User: This site on a biglycan-like protein from Saccostrea cucullata mixes acidic and basic side chains with exposed aromatic rings. How can an antibody Fv satisfy both charges while covering the rings?

Target: MNWTLWALAFCAFLFDSMIEACTPCTCRRSVECSGQYADCRQESLTEVPSTLPIDTCFLNLYSNEFTTIENTTFSGLSNLEDLFLDGNRITTIEDNAFSGVTKLKTL

Starting Fv: VH: QVQLVQSGAEVKKPGESLKISCKGSGYTFTDHNIGWVRQKPGKGLEWVGIIDPNNGFIRYSPSFQGLVTFSADKSSSTAYLQWSSLQASDTAIYYCARLVYRRGEDKMDVWGQGTTVTVSS VL: QSVLTQPPSASGTPGQRVTISCSGGSSNIVDNPVNWYQQLPATAPKLLIYNDNERASGVSDRFSGSKSGTSASLAISGLQSVDEADYFCAAESPRKFITLFGGGTKLTVL

Backbone model:
């Protein structure tokens, strides 16, 4: 009996192709928006991780440590439709902070 | 150990205001959300909304938007559900629950005993 | 009305295994963790299962949860008379801050 290989195969099966590592976040294919859901809740983040898929359509940054949203903060996330920033310490949002995220529907 | 204790039953008339309470103990109150759930007589569970007592974030169910108000008092570890004008259709049991809002931990893991609200004309 | 569909009732005899289904869609069951709550008569709900298949603290290993596609299931093995209760599935939506409850299943132990 090879429990080690069986356990590894079972774990790999539980991490199907819709769940991807985007450390420190967790990413998966969304059916609610066209792309990936990135769950970054409570990671003490001060910036958006560079590991996020370029097709991220929902980004959950709830309860992190953001203070300023700059015009580069969401650079490269042009597929972003929903962004959740509640529970941060944001005091400053630069002009044009969201100019590169033209699909953004909710904030 | 972890407990949510709710205020006692209420009998009201339509148009009256009401504020019910949910007191948490046995945990750091600001570490978790409080969810509110309604159960009408003989019916299932309905989500009313949530409040994060740490930062004041509130989300109401669309069905309750404008009909109820949530608040919380950190110093007394108490959450509140409030109506400005009760209707007969508000007759139900109202539960508070500790809502863990964390990756892999989205759950209402501790529930209050419920507050029965009866609104009769 | 609920978007999560459960059978209104289920039954079994002591010692049997009973399953309770919860059917939904891609935007609720597939996209979100599914939880199960037990409500004994005249009491508050109690968490049994969270994150599809994790047992809450103190919950017997007779209870198990699973999810496949747009359907979730609660299984109760070694059925006991104390298991007679209402059972609710719920989809927790972190994106919308919404909990969607199923309509509930009344389990009778014969």
């Amino acid at each position: 009996m090879n429990w080690t290989l069986w356990a590894l195969a079972f774990c790999a099966f539980l991490f199907d192709s819709m769940i991807e590592a985007c450390t420190p976040c967790t990413c998966r294919r969304s059916v609610e928006c066209s792309g990936q859901y990135a769950d970054c809740r409570q990671e003490s983040l001060t910036e958006v991780p560079s590991t996020l898929p370029i097709d991220t359509c929902f980004l959950n940054l709830y309860s992190n440590e953001f203070t300023t949203i700059e015009n580069t903060t969401f650079s490269g996330l042009s597929n972003l439709e929903d962004l959740f920033l509640d529970g941060n310490r944001i005091t400053t949002i630069e002009d044009n902070a969201f100019s590169g995220v033209t699909k953004l529907k909710t904030l | 150990q972890v407990q949510l204790v709710q205020s006692g039953a209420e009998v009201k008339k339509p148009g009256e205001s009401l504020k019910i309470s949910c007191k948490g103990s046995g945990y750091t109150f600001t570490d978790h959300n409080i969810g509110w759930v309604r159960q009408k007589p003989g019916k299932g569970l309905e989500w009313v909304g949530i409040i994060d007592p740490n930062n004041g974030f509130i989300r109401y169910s669309p069905s309750f938007q404008g009909l109820v108000t949530f608040s919380a008092d950190k110093s007394s570890s108490t959450a509140y559900l409030q109506w400005s004008s009760l209707q007969a259709s508000d007759t139900a049991i109202y539960y508070c629950a500790r809502l863990v809002y964390r990756r892999g931990e989205d759950k209402m893991d501790v529930w209050g005993q419920g507050t029965t609200v009866t609104v009769s004309s | 009305q609920s978007v999560l569909t459960q059978p209104p009732s289920a039954s079994g005899t002591p010692g049997q295994r009973v399953t309770i289904s919860c059917s939904g869609g891609s935007s609720n069951i597939v996209d979100n963790p599914v939880n199960w709550y037990q409500q004994l008569p005249a009491t508050a709900p109690k968490l049994l299962i969270y994150n599809d298949n994790e047992r809450a603290s103190g919950v017997s290993d007779r209870f198990s949860g699973s999810k496949s596609g747009t359907s979730a299931s609660l299984a109760i093995s070694g059925l006991q008379s104390v298991d007679e209760a209402d059972y609710f599935c719920a989809a927790e939506s972190p994106r919308k801050f919404i909990t969607l409850f199923g309509g509930g299943t009344k389990l009778t132990v014969l």

Expert: Each candidate is compared with the parent sequence, the best design so far. All structures and binding changes here are predictions, not measurements. Numbering is sequential along each chain; antibody residues carry VH or VL, and unlabelled residues are the target's.

User: VL D31, in CDR-L1, forms a salt bridge with R28 and hydrogen-bonds to the backbone of V31 and E32, close to E32's like charge. Could VL D31I weaken the interaction?

Expert: Yes, it is predicted to weaken it greatly, and no reliable pose emerges. Isoleucine can supply neither the charge nor the side-chain hydrogen bonds, which probably matters.

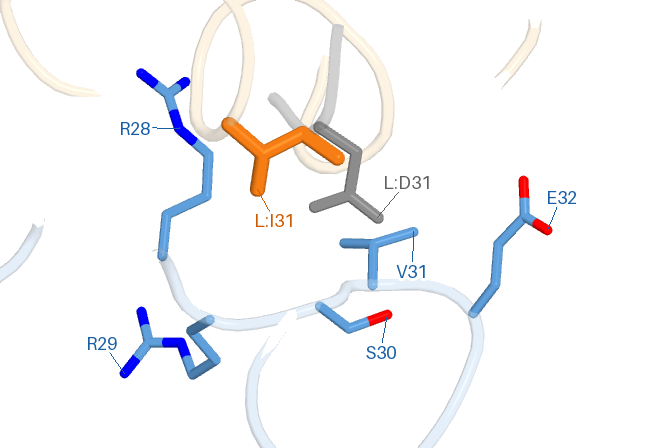
VL D31I beside R28, V31 and E32, with the old side chain gray, the new one orange and target residues blue. Only one of the repeated predictions is pictured each time, with dashes for its possible hydrogen bonds; the text counts only contacts that most of the models share.

User: VH D106, in CDR-H3, pairs with R41. Is binding enhanced by VH D106L?

Expert: No, predicted binding is diminished. The pose is uncertain, but leucine presumably leaves R41 short of a countercharge.

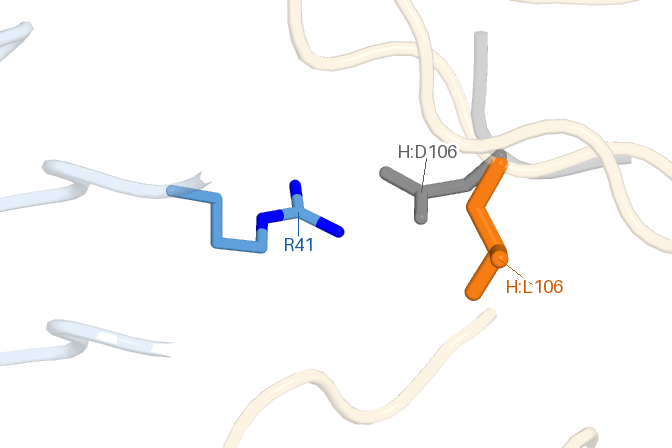
VH D106L near R41, overlaid on the parent's pose.

User: Could VL D31Y, replacing R28's partner with a ring, cost the binder some grip?

Expert: No, the modelled grip stays about as before. Tyrosine lies against R29 and V31, perhaps offsetting the lost polar contacts. VH Y101 and VH R103 gain contacts, while VH D106 loses its salt bridge. The parent sequence stays.

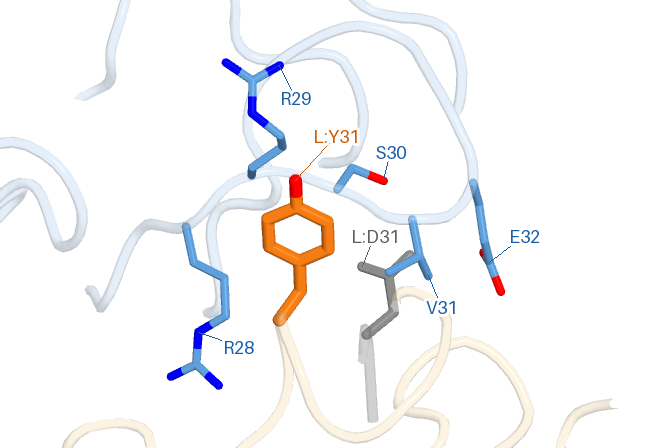
VL D31Y with R28, R29 and V31.

User: VH F57, in CDR-H2, rests on Y62, F84 and D86. How does VH F57L, together with VL D31R at the R28 contact, change affinity?

Expert: It probably lowers it sharply, with no dependable pose predicted. Arginine beside R28 could be repelled and leucine may cover the rings less well, but their effects cannot be separated.

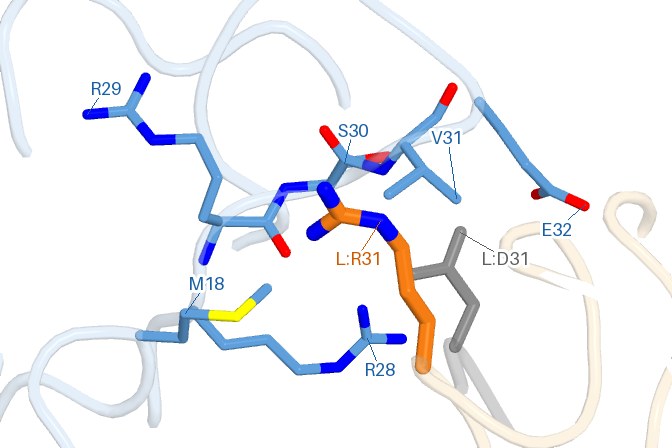
VL D31R near R28 and R29, overlaid on the parent's pose.

User: In CDR-H3, VH Y101 touches R41 and Y62 and hydrogen-bonds to N60. VH R103 pairs with E43 and bonds to the backbone of P24 and D39. Could VH Y101M with VH R103Y weaken the interaction?

Expert: Unlikely; it is expected to stay similar, so neither is kept. The pose shifts: methionine touches Y62, while the new tyrosine meets Y37 and hydrogen-bonds to R28 and D39. These contacts may replace those lost.

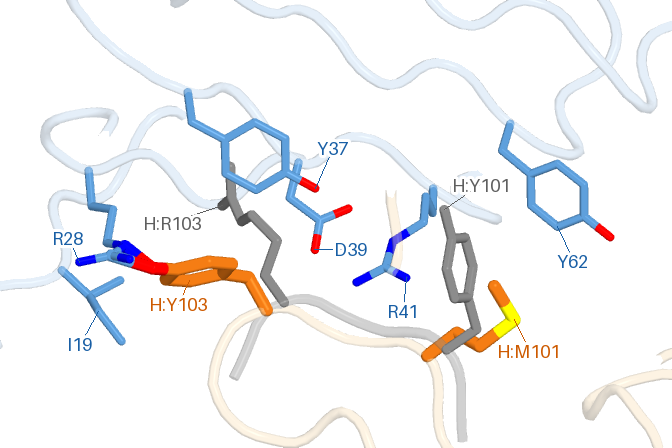
VH Y101M and VH R103Y among R28, Y37, D39 and Y62, with the parent overlaid on the new pose.

User: Is binding enhanced by VH R103Y alone, at that E43 contact?

Expert: No, computed binding is diminished, without a trustworthy pose. Losing the salt bridge probably hurts, and the tyrosine seems tolerated only alongside VH Y101M.

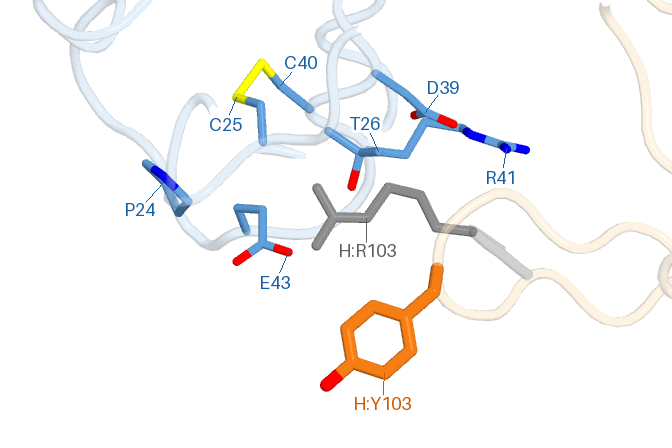
VH R103Y near P24, D39 and E43, overlaid on the parent's pose.

User: VH N55, in CDR-H2, only grazes Y62 and G87. Could VH N55I cost some grip?

Expert: No, the predicted grip tightens, and this change enters the parent sequence. Isoleucine settles against D86, perhaps giving a loosely engaged position steadier contact.

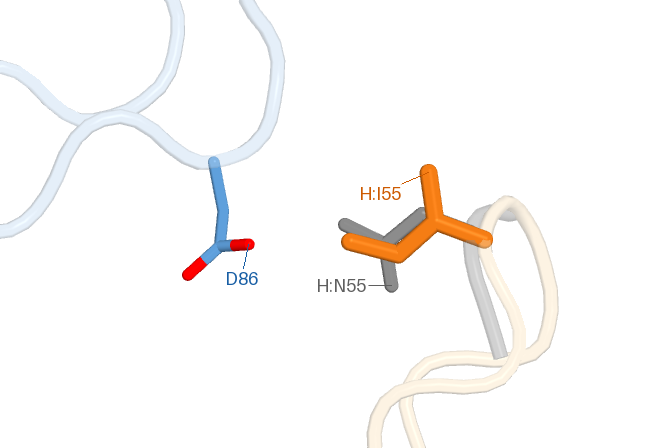
VH N55I beside D86, with the parent overlaid on the new pose.

User: VL D31 now hydrogen-bonds to S30 as well as pairing with R28. How does VL D31N change affinity?

Expert: It probably lowers it in the model. Asparagine keeps a backbone bond to R28 and touches V31, but loses the salt bridge and other hydrogen bonds. Similar shape appears insufficient without the charge.

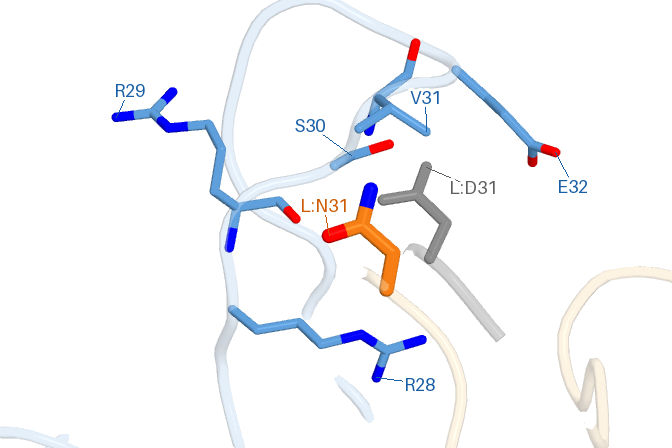
VL D31N with R28, S30 and V31.

User: VL F97, in CDR-L3, currently leans on F84. Could VL F97L weaken the interaction?

Expert: Unlikely; it is predicted to strengthen it, and the parent sequence takes it up. Leucine reaches both Y62 and F84, VH F57 gains contact with F84, and the VL P94 backbone bonds to N60. The smaller side chain may let neighbouring loops seat better.

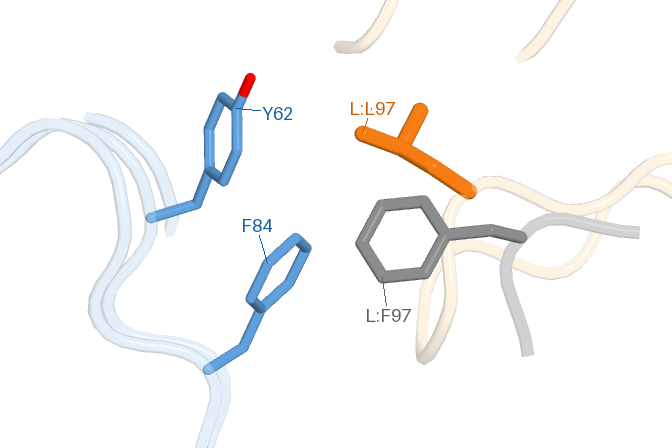
VL F97L against Y62 and F84.

User: Is binding enhanced by combining VH F57R, over Y62, F84 and D86, with VL D31N, opposite R28?

Expert: No, predicted binding is greatly diminished, and the pose is unresolved. VL D31N was already unfavorable; losing the phenyl ring may add to that, though VH F57R is not tested alone.

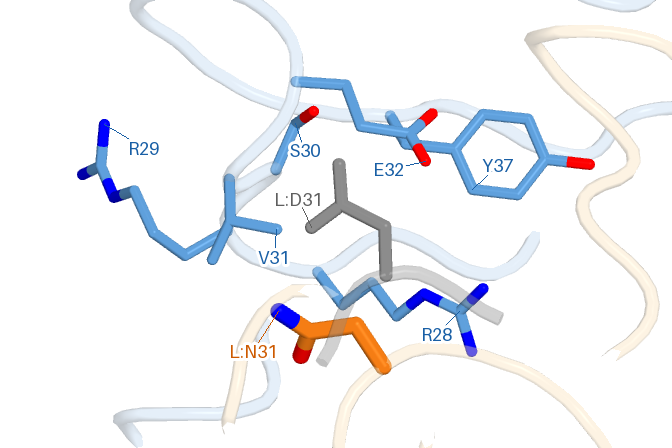
VL D31N near R28, V31 and E32.

User: Could VH F57P alone, on that same aromatic patch, cost some grip?

Expert: Yes, the modelled grip loosens greatly. Proline makes no lasting target contact, probably because it is too short to cover Y62 and F84.

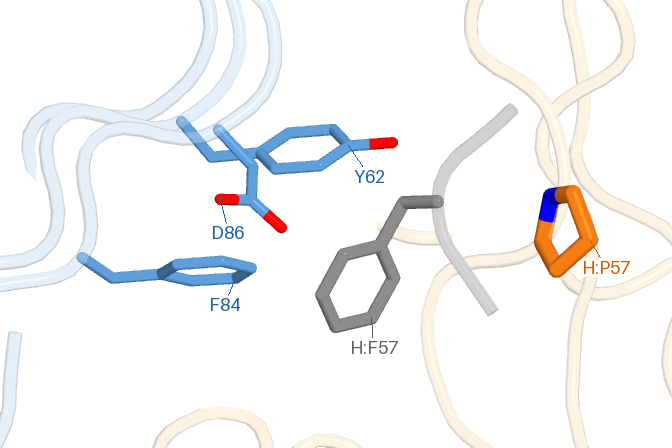
VH F57P with Y62, F84 and D86.

User: How does VL D31T, within the bonding network from R28 to E32, change affinity?

Expert: Computed affinity falls steeply. Threonine retains only contact with V31, and VH contacts with D86, Q42 and R41 also go. Its hydroxyl seems a poor substitute for the carboxylate.

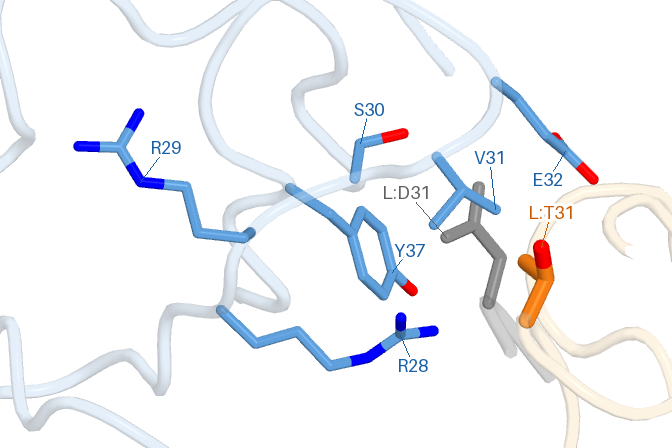
VL D31T beside R28, V31 and E32.

User: Could VL D31W, a bulkier replacement for R28's partner, weaken the interaction?

Expert: Yes, the prediction is weaker. Tryptophan touches R29 and V31, as tyrosine did in an earlier parent, so these contacts do not explain why the two fare differently.

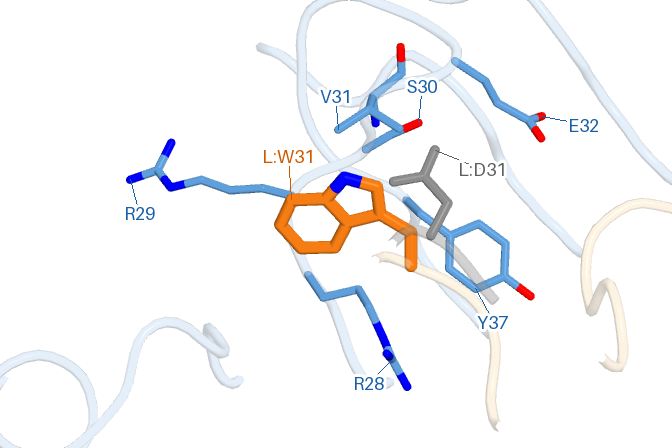
VL D31W with R28, R29 and V31.

User: VH Y101 now touches R41, Y62 and F84 while bonding to N60. Is binding enhanced by VH Y101Q?

Expert: No, it is predicted to be much diminished, with no convincing pose. Glutamine can hydrogen-bond, but may lack enough nonpolar surface for this spot.

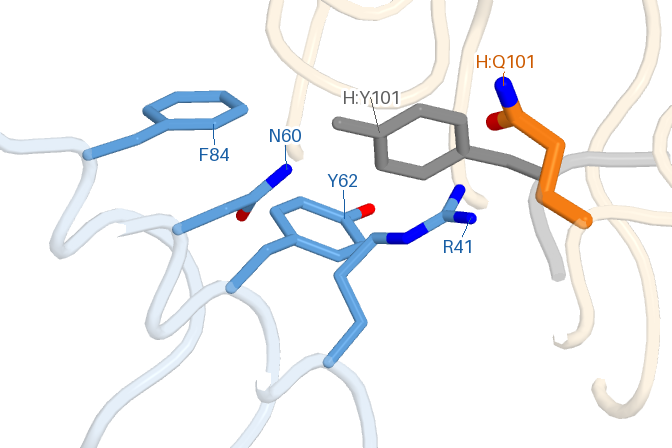
VH Y101Q among R41, N60, Y62 and F84.

User: Could VH Y101L, among those same neighbours, cost some grip?

Expert: Yes, the computed grip loosens markedly. Leucine touches R41, Q42 and Y62 but misses N60 and F84, and CDR-H2 contacts rearrange. Even a new salt bridge from VH R59 to D86 apparently cannot compensate.

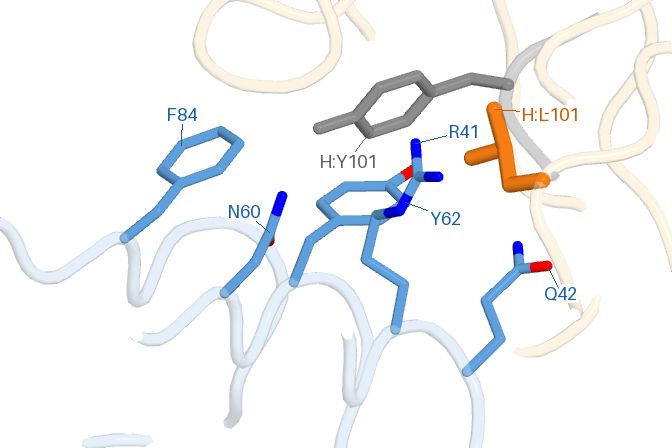
VH Y101L with R41, Q42, N60 and Y62.

User: VL D31 pairs with R28, and VL L97 covers Y62 and F84. How does VL D31L with VL L97N change affinity?

Expert: Predicted affinity drops sharply, and no pose is dependable. The pair removes a countercharge and puts a polar group against the rings; either could be responsible.

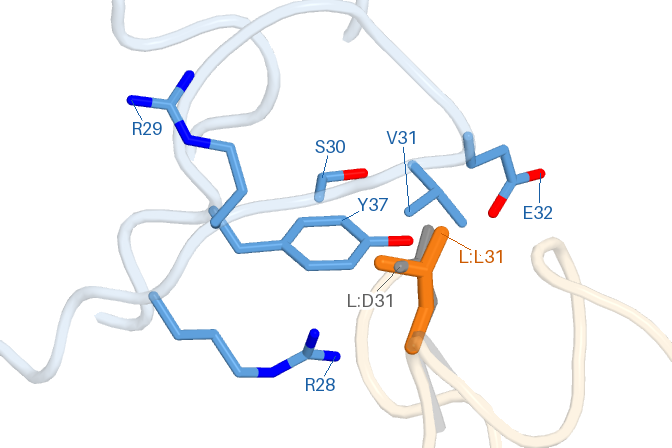
VL D31L near R28, V31 and E32, overlaid on the parent's pose.

User: VH D52, in CDR-H2, hydrogen-bonds to Y62. Could VH D52Y weaken the interaction?

Expert: Yes, it is expected to weaken it severely. With no reliable pose, the reason is uncertain, but a bulky ring could crowd Y62 and disrupt that bond.

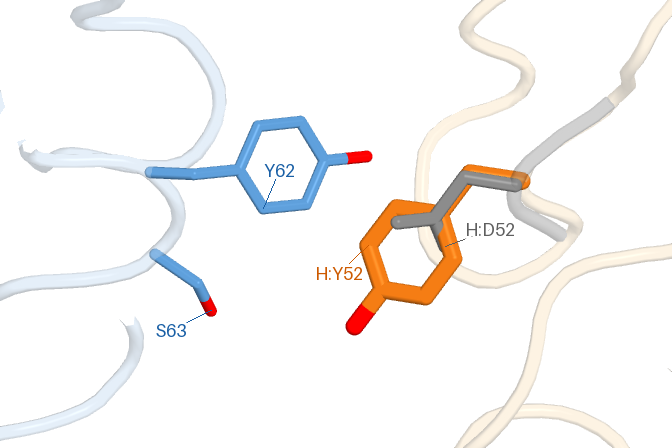
VH D52Y near Y62 and S63, overlaid on the parent's pose.

User: VH N54 has no stable target contact, while VH I55 touches Y62, D86 and G87. Is binding enhanced by VH N54K with VH I55N?

Expert: Yes, predicted binding is enhanced, and both are kept. The restored asparagine hydrogen-bonds to Y62 and touches G87, while the lysine makes no steady contact. Neither earns sole credit, and since isoleucine helped earlier, the preference at VH position 55 may depend on its surroundings.

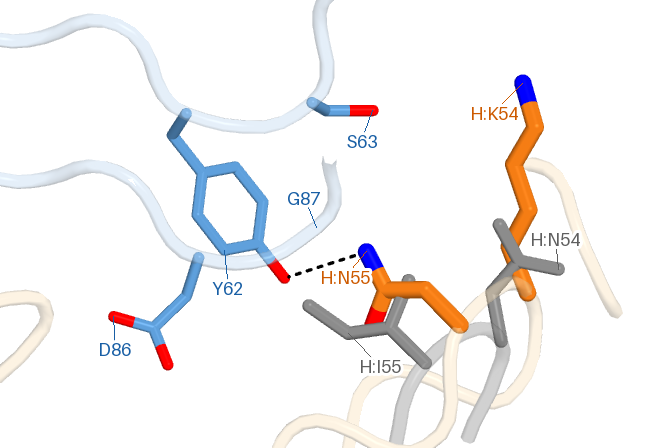
VH N54K and VH I55N near Y62, D86 and G87.

User: Which design comes out best, and what does this target want?

Expert: That last candidate, which differs from the start by VH N54K and VL F97L. It is predicted to bind far better, with moderate confidence in its interface.

Final Fv: VH: QVQLVQSGAEVKKPGESLKISCKGSGYTFTDHNIGWVRQKPGKGLEWVGIIDPKNGFIRYSPSFQGLVTFSADKSSSTAYLQWSSLQASDTAIYYCARLVYRRGEDKMDVWGQGTTVTVSS VL: QSVLTQPPSASGTPGQRVTISCSGGSSNIVDNPVNWYQQLPATAPKLLIYNDNERASGVSDRFSGSKSGTSASLAISGLQSVDEADYFCAAESPRKLITLFGGGTKLTVL

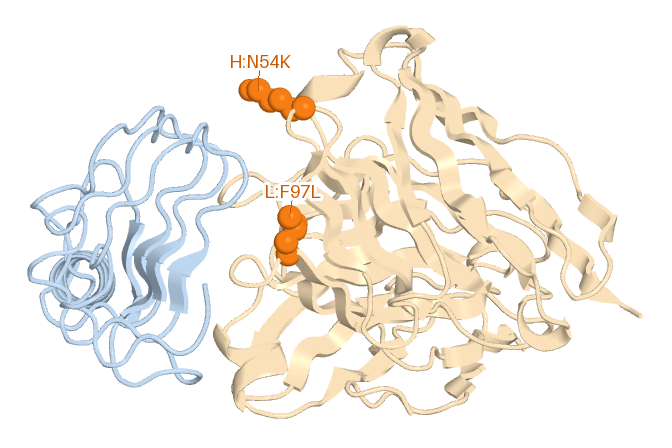
The final complex, with the target pale blue, the binder pale orange and side chains differing from the start as orange spheres.

The predictions favor complementary charges: aspartate at VL 31 for R28, aspartate at VH 106 for R41, and arginine at VH 103 for E43. VL R95 and VL K96 also pair with E32, though neither is varied.

Around Y62 and F84, they favor phenylalanine at VH 57, leucine at VL 97 and tyrosine at VH 101, which also bonds to N60. Y62 takes hydrogen bonds from VH D52 and VH N55, the latter favored in company with VH K54.

They argue against shrinking VH F57 to proline, enlarging VH D52 to tyrosine, putting glutamine or leucine at VH 101, or neutralizing the charged anchors. VL D31Y and the pair VH Y101M with VH R103Y are tolerated in the starting design, but bring no predicted gain.